# Designing a Minibinder for the Phosphatase SixA

The target was phosphohistidine phosphatase SixA from Euzebya, an enzyme that removes phosphate from histidine side chains; the sequence used may be one domain of it. The binder was a 90-residue minibinder. The site poses a mixed chemical problem: acidic side chains invite positive charge, while nearby glycines and alanines offer little to grip except small surfaces and backbone.

Target sequence: MDDRRRLLVMRHAHAEPGHPGQADRDRALSPFGTSTAEARAGLVAELSPTDVLCSSALRTVQTLEALRLPDGVRVAVEDGIYEASAQTLVSRLATVPRDARTVLVVGHLPTVGHLVEGLLGDPFVHAFQPGAIAVLDVDCAWAEITAACADLTAFHD

Starting binder: QIPEMSDEQIRRRVGRIIRRNPERIRSKLNEESEERLVLEILNFMLRAQGLDVNLENLSEEEQERVLEAYMGKEMAERLKREVKRQLYGR

In the starting model, helix 1 of the binder carried most of the polar contacts. Its Arg12, Arg13, Arg16 and Arg20 formed salt bridges with the target's Asp139 and Asp151. Helix 3 lay over a plainer patch around the target's Gly118, Gly121 and Ala147.

Every structure and every outcome here was computed; none has been tested in the laboratory. Each step was compared with the running best, which changed only when a variant was predicted to be better.

## Step 1: Asn21Ser/Phe44Asp

Together, these substitutions brought a predicted loss, and the starting design remained the running best. Loop residue Asn21 had hydrogen-bonded to the backbone of the target's Gly121, and Phe44, on helix 3, had rested against the same glycine. The variant's modelled pose was too uncertain to show what replaced those contacts. Asp44 probably suited the spot poorly, being charged where an aromatic ring had sat, but the pair cannot be separated.

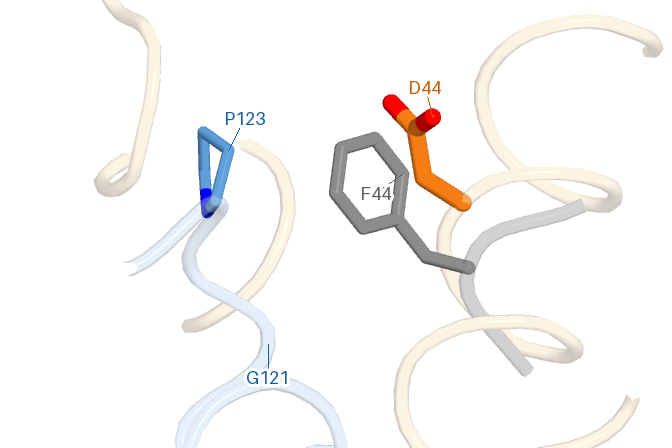
Phe44Asp near the target's Gly121 and Pro123, with the old side chain in gray, the new one in orange and target residues in blue. Here and below, any dashes link polar atoms that lie close in one sampled model; some don't hold up in repeat predictions, and the text doesn't count them.

## Step 2: Arg47Leu

Predicted binding was about the same, so the running best was kept. Arg47, on helix 3, had no steady contact with the target, and neither did Leu47. The likely reason is simply that this side chain does not take part in the interface.

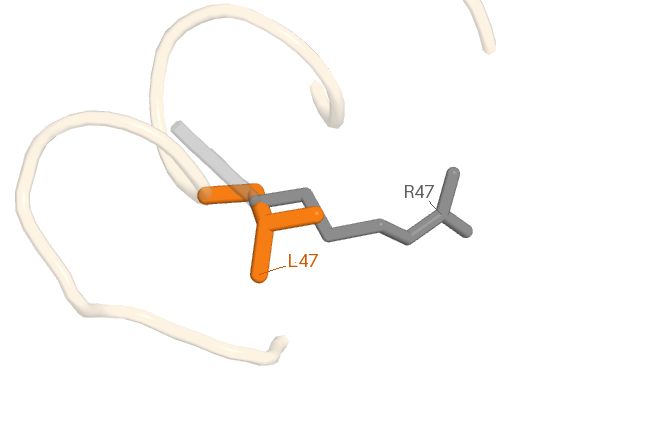
Arg47Leu on the binder, with no target residue close enough to be drawn.

## Step 3: Arg16Lys/Gln49Tyr

This double variant was predicted to bind more weakly and was set aside. In helix 1, Arg16 had bridged the target's Asp139 and Asp151, hydrogen-bonded to the backbone of Ala148 and packed against that alanine. Gln49, on helix 3, had hydrogen-bonded to Thr146. No new contacts could be read with confidence. Lysine keeps the positive charge but has fewer hydrogen-bonding groups than arginine, which may have mattered; Tyr49 may equally have contributed.

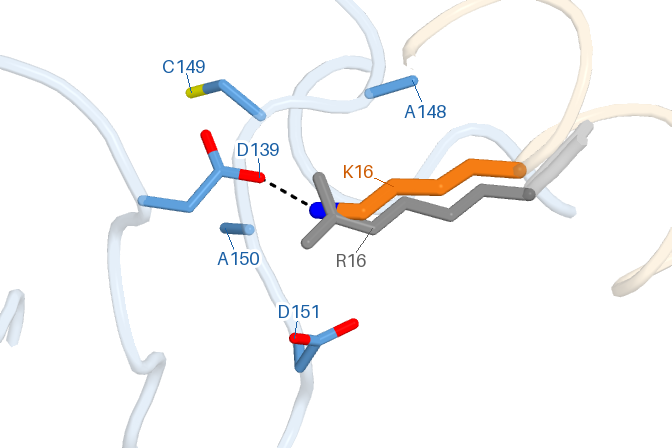
Arg16Lys beside the target's Asp139, Ala148, Cys149, Ala150 and Asp151.

## Step 4: Phe44Leu

Here Phe44 was changed alone, and the result was a predicted loss; the running best stood. Phe44 had packed against the target's Gly121, and the model of the leucine variant was not reliable enough to say whether that contact survived. Leucine is also hydrophobic, so greasiness alone did not seem to satisfy this position. The contacts do not explain more than that.

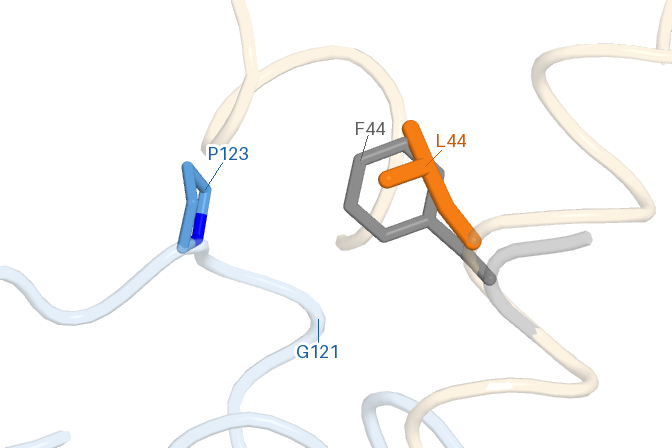
Phe44Leu, laid onto the earlier design's pose, near the target's Gly121 and Pro123.

## Step 5: Gln49Arg

The outcome was no clear predicted change, and the running best carried on. Gln49 had hydrogen-bonded to the target's Thr146. Arg49 instead hydrogen-bonded to the backbone of the neighboring Ile145. One polar contact took the place of another, which may be why the prediction barely moved.

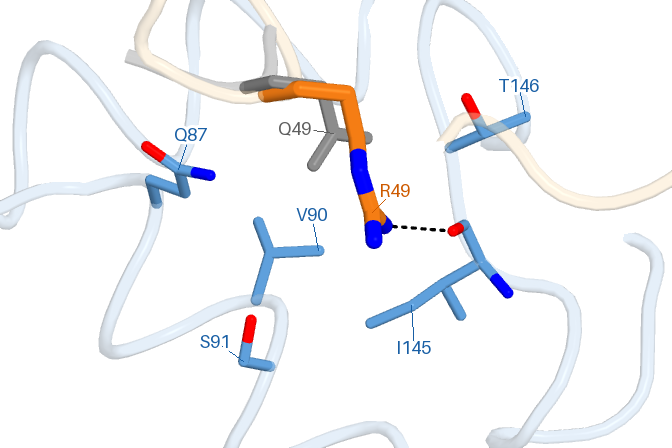
Gln49Arg beside the target's Gln87, Val90, Ser91, Ile145 and Thr146.

## Step 6: Arg13Lys/Leu51Ile

The pair was predicted to bind more weakly, so neither substitution was kept. Arg13, in helix 1, had formed a salt bridge with the target's Asp139 and packed against Ala148 and Cys149. Leu51, in a loop, had made only marginal contact with Gln87. The new pose was too doubtful to interpret. Since Arg13 had the larger role, its shorter, less extensive lysine replacement is the likelier culprit, though the pair was never split.

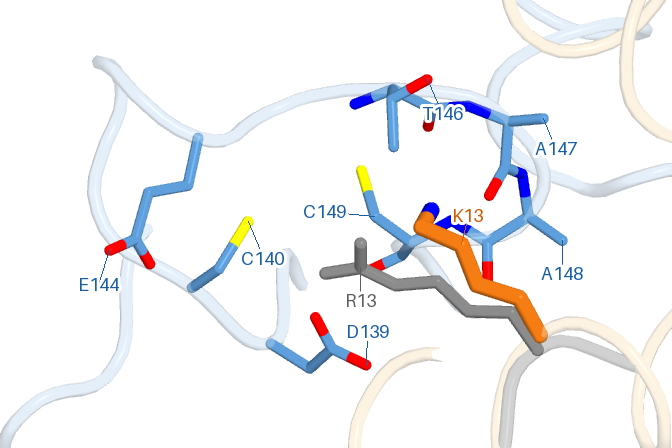
Arg13Lys, laid onto the earlier design's pose, near the target's Asp139, Cys140, Glu144, Thr146, Ala147, Ala148 and Cys149.

## Step 7: Phe44Glu/Ala48Ser

Another predicted loss followed, leaving the running best unchanged. Both residues sat on helix 3: Phe44 against the target's Gly121, Ala48 against Gly118 and Ala147. What the new side chains touched could not be established. Both substitutions put polar groups where nonpolar ones had packed, a plausible reason for the decline, but either could have caused it.

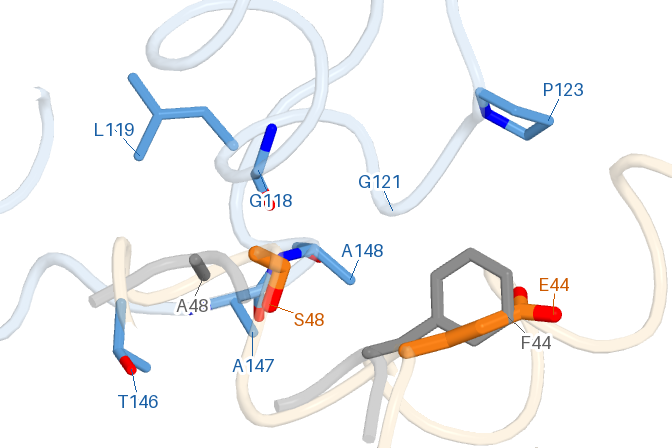
Phe44Glu and Ala48Ser, laid onto the earlier design's pose, near the target's Gly118, Leu119, Gly121, Pro123, Thr146, Ala147 and Ala148.

## Step 8: Ile17Tyr

On its own, this substitution was predicted to weaken binding, and it was not carried forward. Ile17, in helix 1, had packed against the target's Ala148. Tyrosine is bulkier and brings a polar hydroxyl, so it may not have fitted the space that isoleucine filled. The uncertain model could not confirm this.

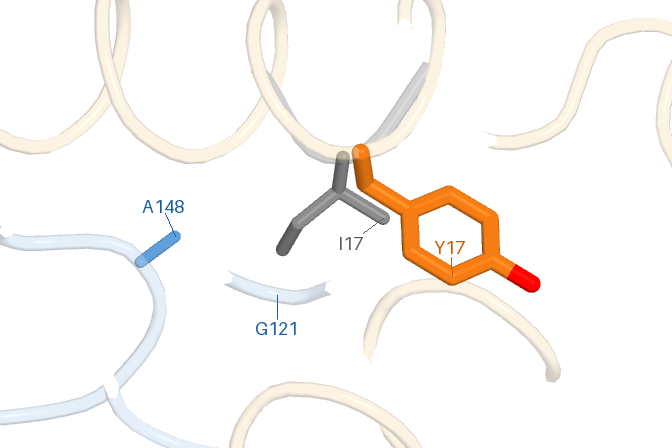
Ile17Tyr, laid onto the earlier design's pose, near the target's Gly121 and Ala148.

## Step 9: Arg16Phe/Phe44Asn

The combination gave a predicted loss, and the running best held. Arg16 had paired with the target's Asp139 and Asp151 and engaged Ala148; Phe44 had packed on Gly121. Phenylalanine cannot form a salt bridge, so losing the charge at position 16 offers a reasonable explanation. Asn44 may have added to the damage, and no dependable new contacts were available to settle the matter.

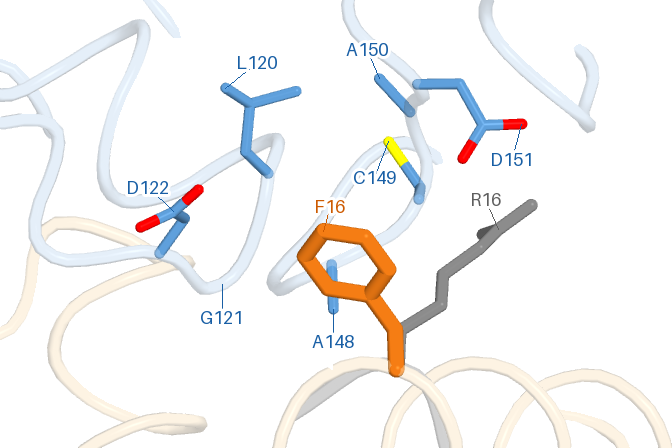
Arg16Phe, laid onto the earlier design's pose, near the target's Leu120, Gly121, Asp122, Ala148, Cys149, Ala150 and Asp151.

## Step 10: Arg20Lys/Phe44Tyr

Tighter binding was not predicted here either: the variant ranked as a loss and was dropped. Arg20, near the end of helix 1, had formed a salt bridge with the target's Asp151, hydrogen-bonded to the backbone of Leu120 and Ala150, and packed on Asp122. Phe44 had touched Gly121. Lysine could retain the charge but perhaps not so many hydrogen bonds. With Tyr44 present as well, and the pose unclear, that remains a guess.

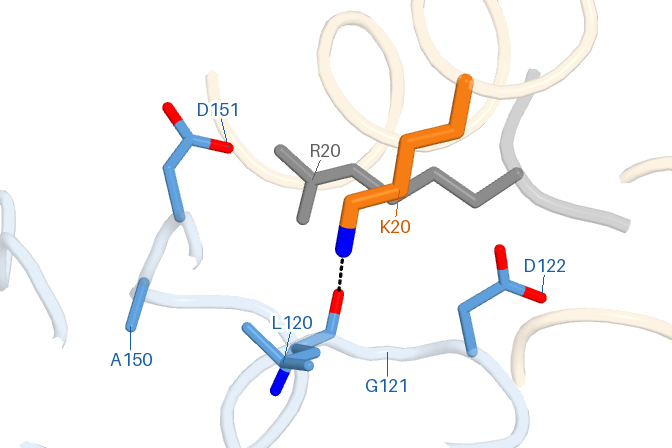
Arg20Lys beside the target's Leu120, Gly121, Asp122, Ala150 and Asp151.

## Step 11: Arg12Tyr

This single substitution was predicted to bind more weakly, so Arg12 stayed. In helix 1, its one listed contact was a salt bridge with the target's Asp139. Tyrosine carries no positive charge to pair with that acid, which likely accounts for the loss, although the variant's own contacts were not resolved.

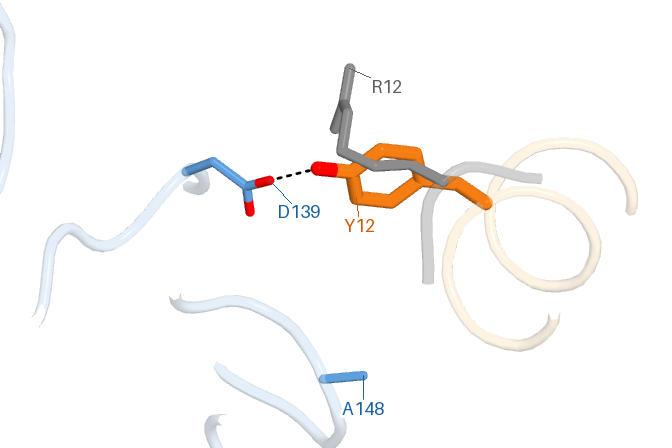
Arg12Tyr beside the target's Asp139 and Ala148.

## Step 12: Ile17Leu/Arg20Asp

A predicted loss ruled out this pair, and the running best was untouched. Ile17 had packed on the target's Ala148, while Arg20 had bridged Asp151 and reached the backbone of Leu120 and Ala150. Asp20 reversed the charge beside the target's acids, so repulsion is a likely cause. The milder change at Ile17 was not isolated, and the model gave no firm view of either new side chain.

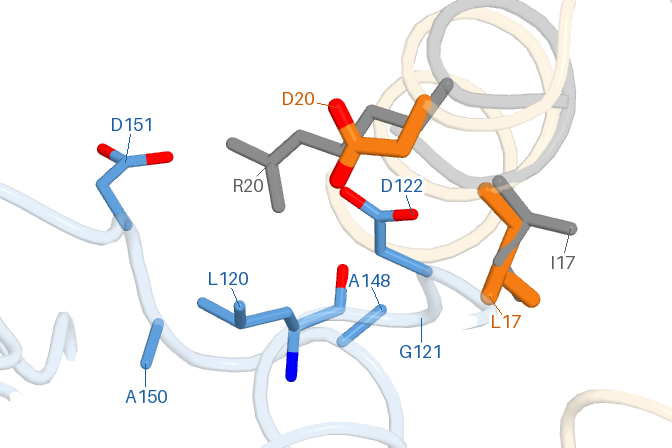
Ile17Leu and Arg20Asp, laid onto the earlier design's pose, near the target's Leu120, Gly121, Asp122, Ala148, Ala150 and Asp151.

## Step 13: Glu32Gly/Gln49Lys

Predicted binding fell, and both substitutions were discarded. Glu32, in a loop, had no steady target contact; Gln49 had hydrogen-bonded to the target's Thr146. Glycine can loosen a backbone, and Lys49 may not have replaced the lost hydrogen bond. The unreliable pose left no way to choose between these explanations.

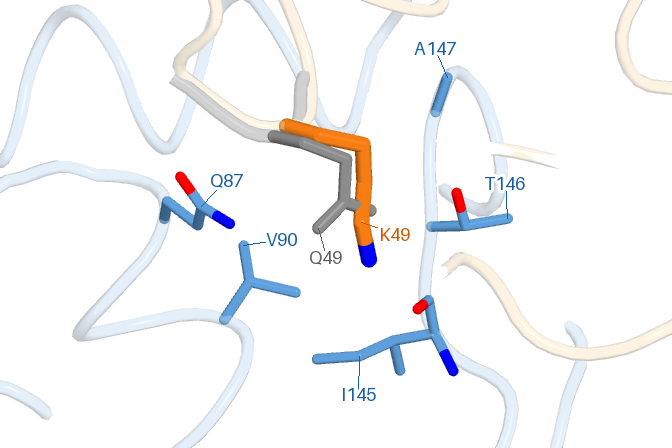
Gln49Lys, laid onto the earlier design's pose, near the target's Gln87, Val90, Ile145, Thr146 and Ala147.

## Step 14: Pro3Gln

Replacing this proline produced a predicted loss, so it was retained. Pro3, in the loop near the binder's start, had packed against the target's Glu144 and Thr146. Glutamine is polar and more flexible, and may have made a poorer packing surface; its actual contacts could not be judged.

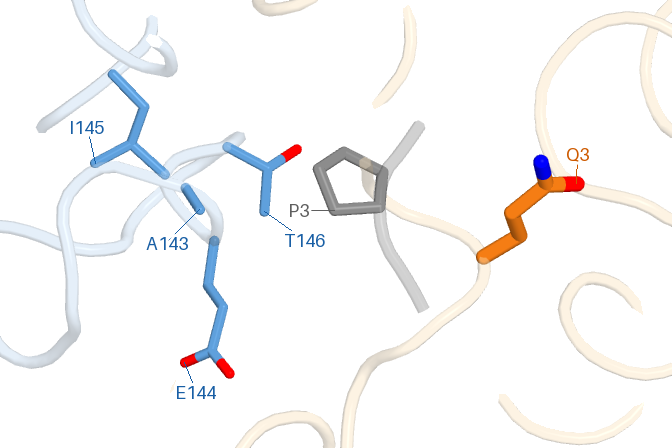
Pro3Gln, laid onto the earlier design's pose, near the target's Ala143, Glu144, Ile145 and Thr146.

## Step 15: Arg16Tyr

With Arg16 changed alone, the variant was predicted to bind more weakly, and the running best persisted. The arginine had served the target's Asp139, Asp151 and Ala148 at once. Tyrosine can hydrogen-bond but has no positive charge for the two acids, the probable reason for the loss. No trustworthy replacement contacts emerged.

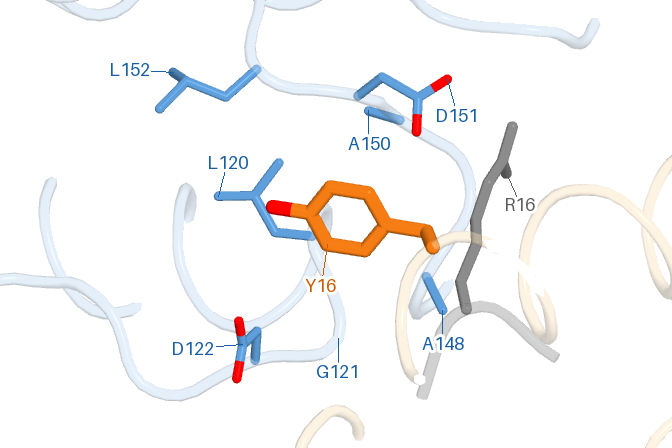
Arg16Tyr beside the target's Leu120, Gly121, Asp122, Ala148, Ala150, Asp151 and Leu152.

## Step 16: Phe44Val

This substitution brought a clear predicted gain and became the running best. Val44 packed against the target's Gly121, just as Phe44 had. A smaller hydrophobic side chain may sit better against glycine, but Leu44 was also smaller and had fared worse, so size is not the whole story. The listed contacts do not explain the difference.

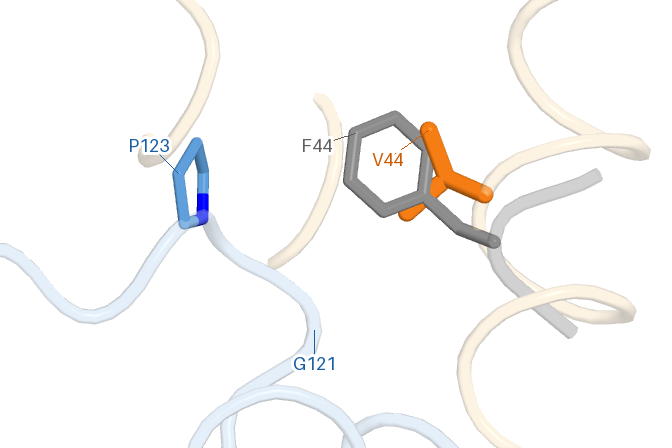
Phe44Val beside the target's Gly121 and Pro123.

## Step 17: Met45Phe/Ala48Phe

Made on top of Val44, this pair gave a large predicted gain and became the new running best. On helix 3, Phe45 kept Met45's contact with the target's Ala147. Ala48 had touched only Gly118 and Ala147, whereas Phe48 packed on Val90, Gly118, Leu119, Thr146 and Ala147. Elsewhere, the binder's Met5 now packed on Thr146. The broader hydrophobic contact at position 48 probably helped, but the two substitutions were not tested apart.

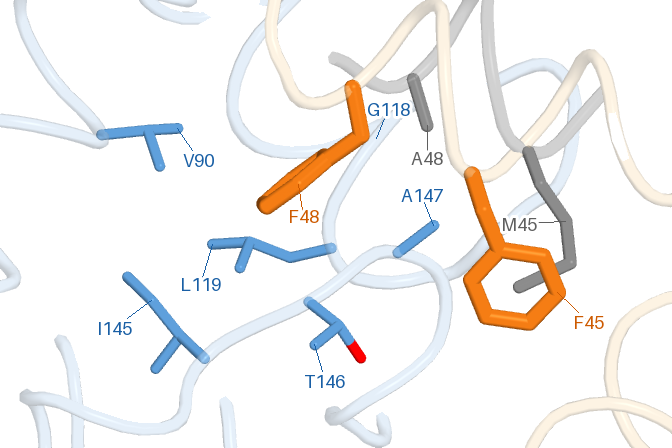
Met45Phe and Ala48Phe beside the target's Val90, Gly118, Leu119, Ile145, Thr146 and Ala147.

## The overall best design

The best design carried Phe44Val/Met45Phe/Ala48Phe and was predicted to bind far more tightly than the start, with a confidently modelled interface. The arginine contacts of helix 1 remained, and Arg13 also hydrogen-bonded to the target's Thr146. Neither Val44 nor Gln49 appeared among the final listed contacts.

Final binder: QIPEMSDEQIRRRVGRIIRRNPERIRSKLNEESEERLVLEILNVFLRFQGLDVNLENLSEEEQERVLEAYMGKEMAERLKREVKRQLYGR

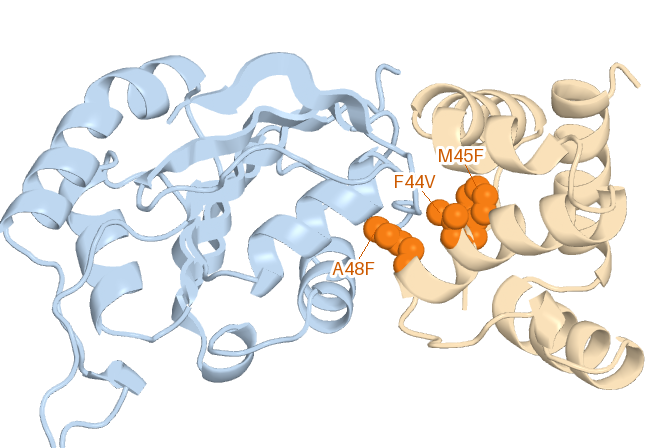
The whole final complex, with the target in pale blue, the binder in pale orange and the side chains that differ from the start as orange spheres.

## What this target wants from a binder

The predictions favor two cooperating surfaces. On helix 1, positive charge faces the target's Asp139 and Asp151. Arg12 and Arg16 have the clearest support, since each lost out when replaced alone by tyrosine. Arginine also looks preferable to lysine at positions 13, 16 and 20, but every lysine trial there included a second substitution. Between these arginines, Ile17 suits the small space by Ala148 better than tyrosine does, and Pro3 is favored over glutamine beside Glu144 and Thr146.

On helix 3, the predictions favor hydrophobic side chains: valine at 44, and phenylalanine at 45 and 48 as a pair, with position 48 reaching across Val90, Gly118, Leu119, Thr146 and Ala147. At 44, leucine alone did worse than phenylalanine; aspartate, glutamate, asparagine and tyrosine also appeared only in losing variants, always with a partner.

Position 47 tolerated leucine and position 49 tolerated arginine, so neither seems critical. What to avoid, on this evidence, is removing the charge of Arg12 or Arg16 and, more tentatively, placing an acid at 20 or polar groups at 44 and 48.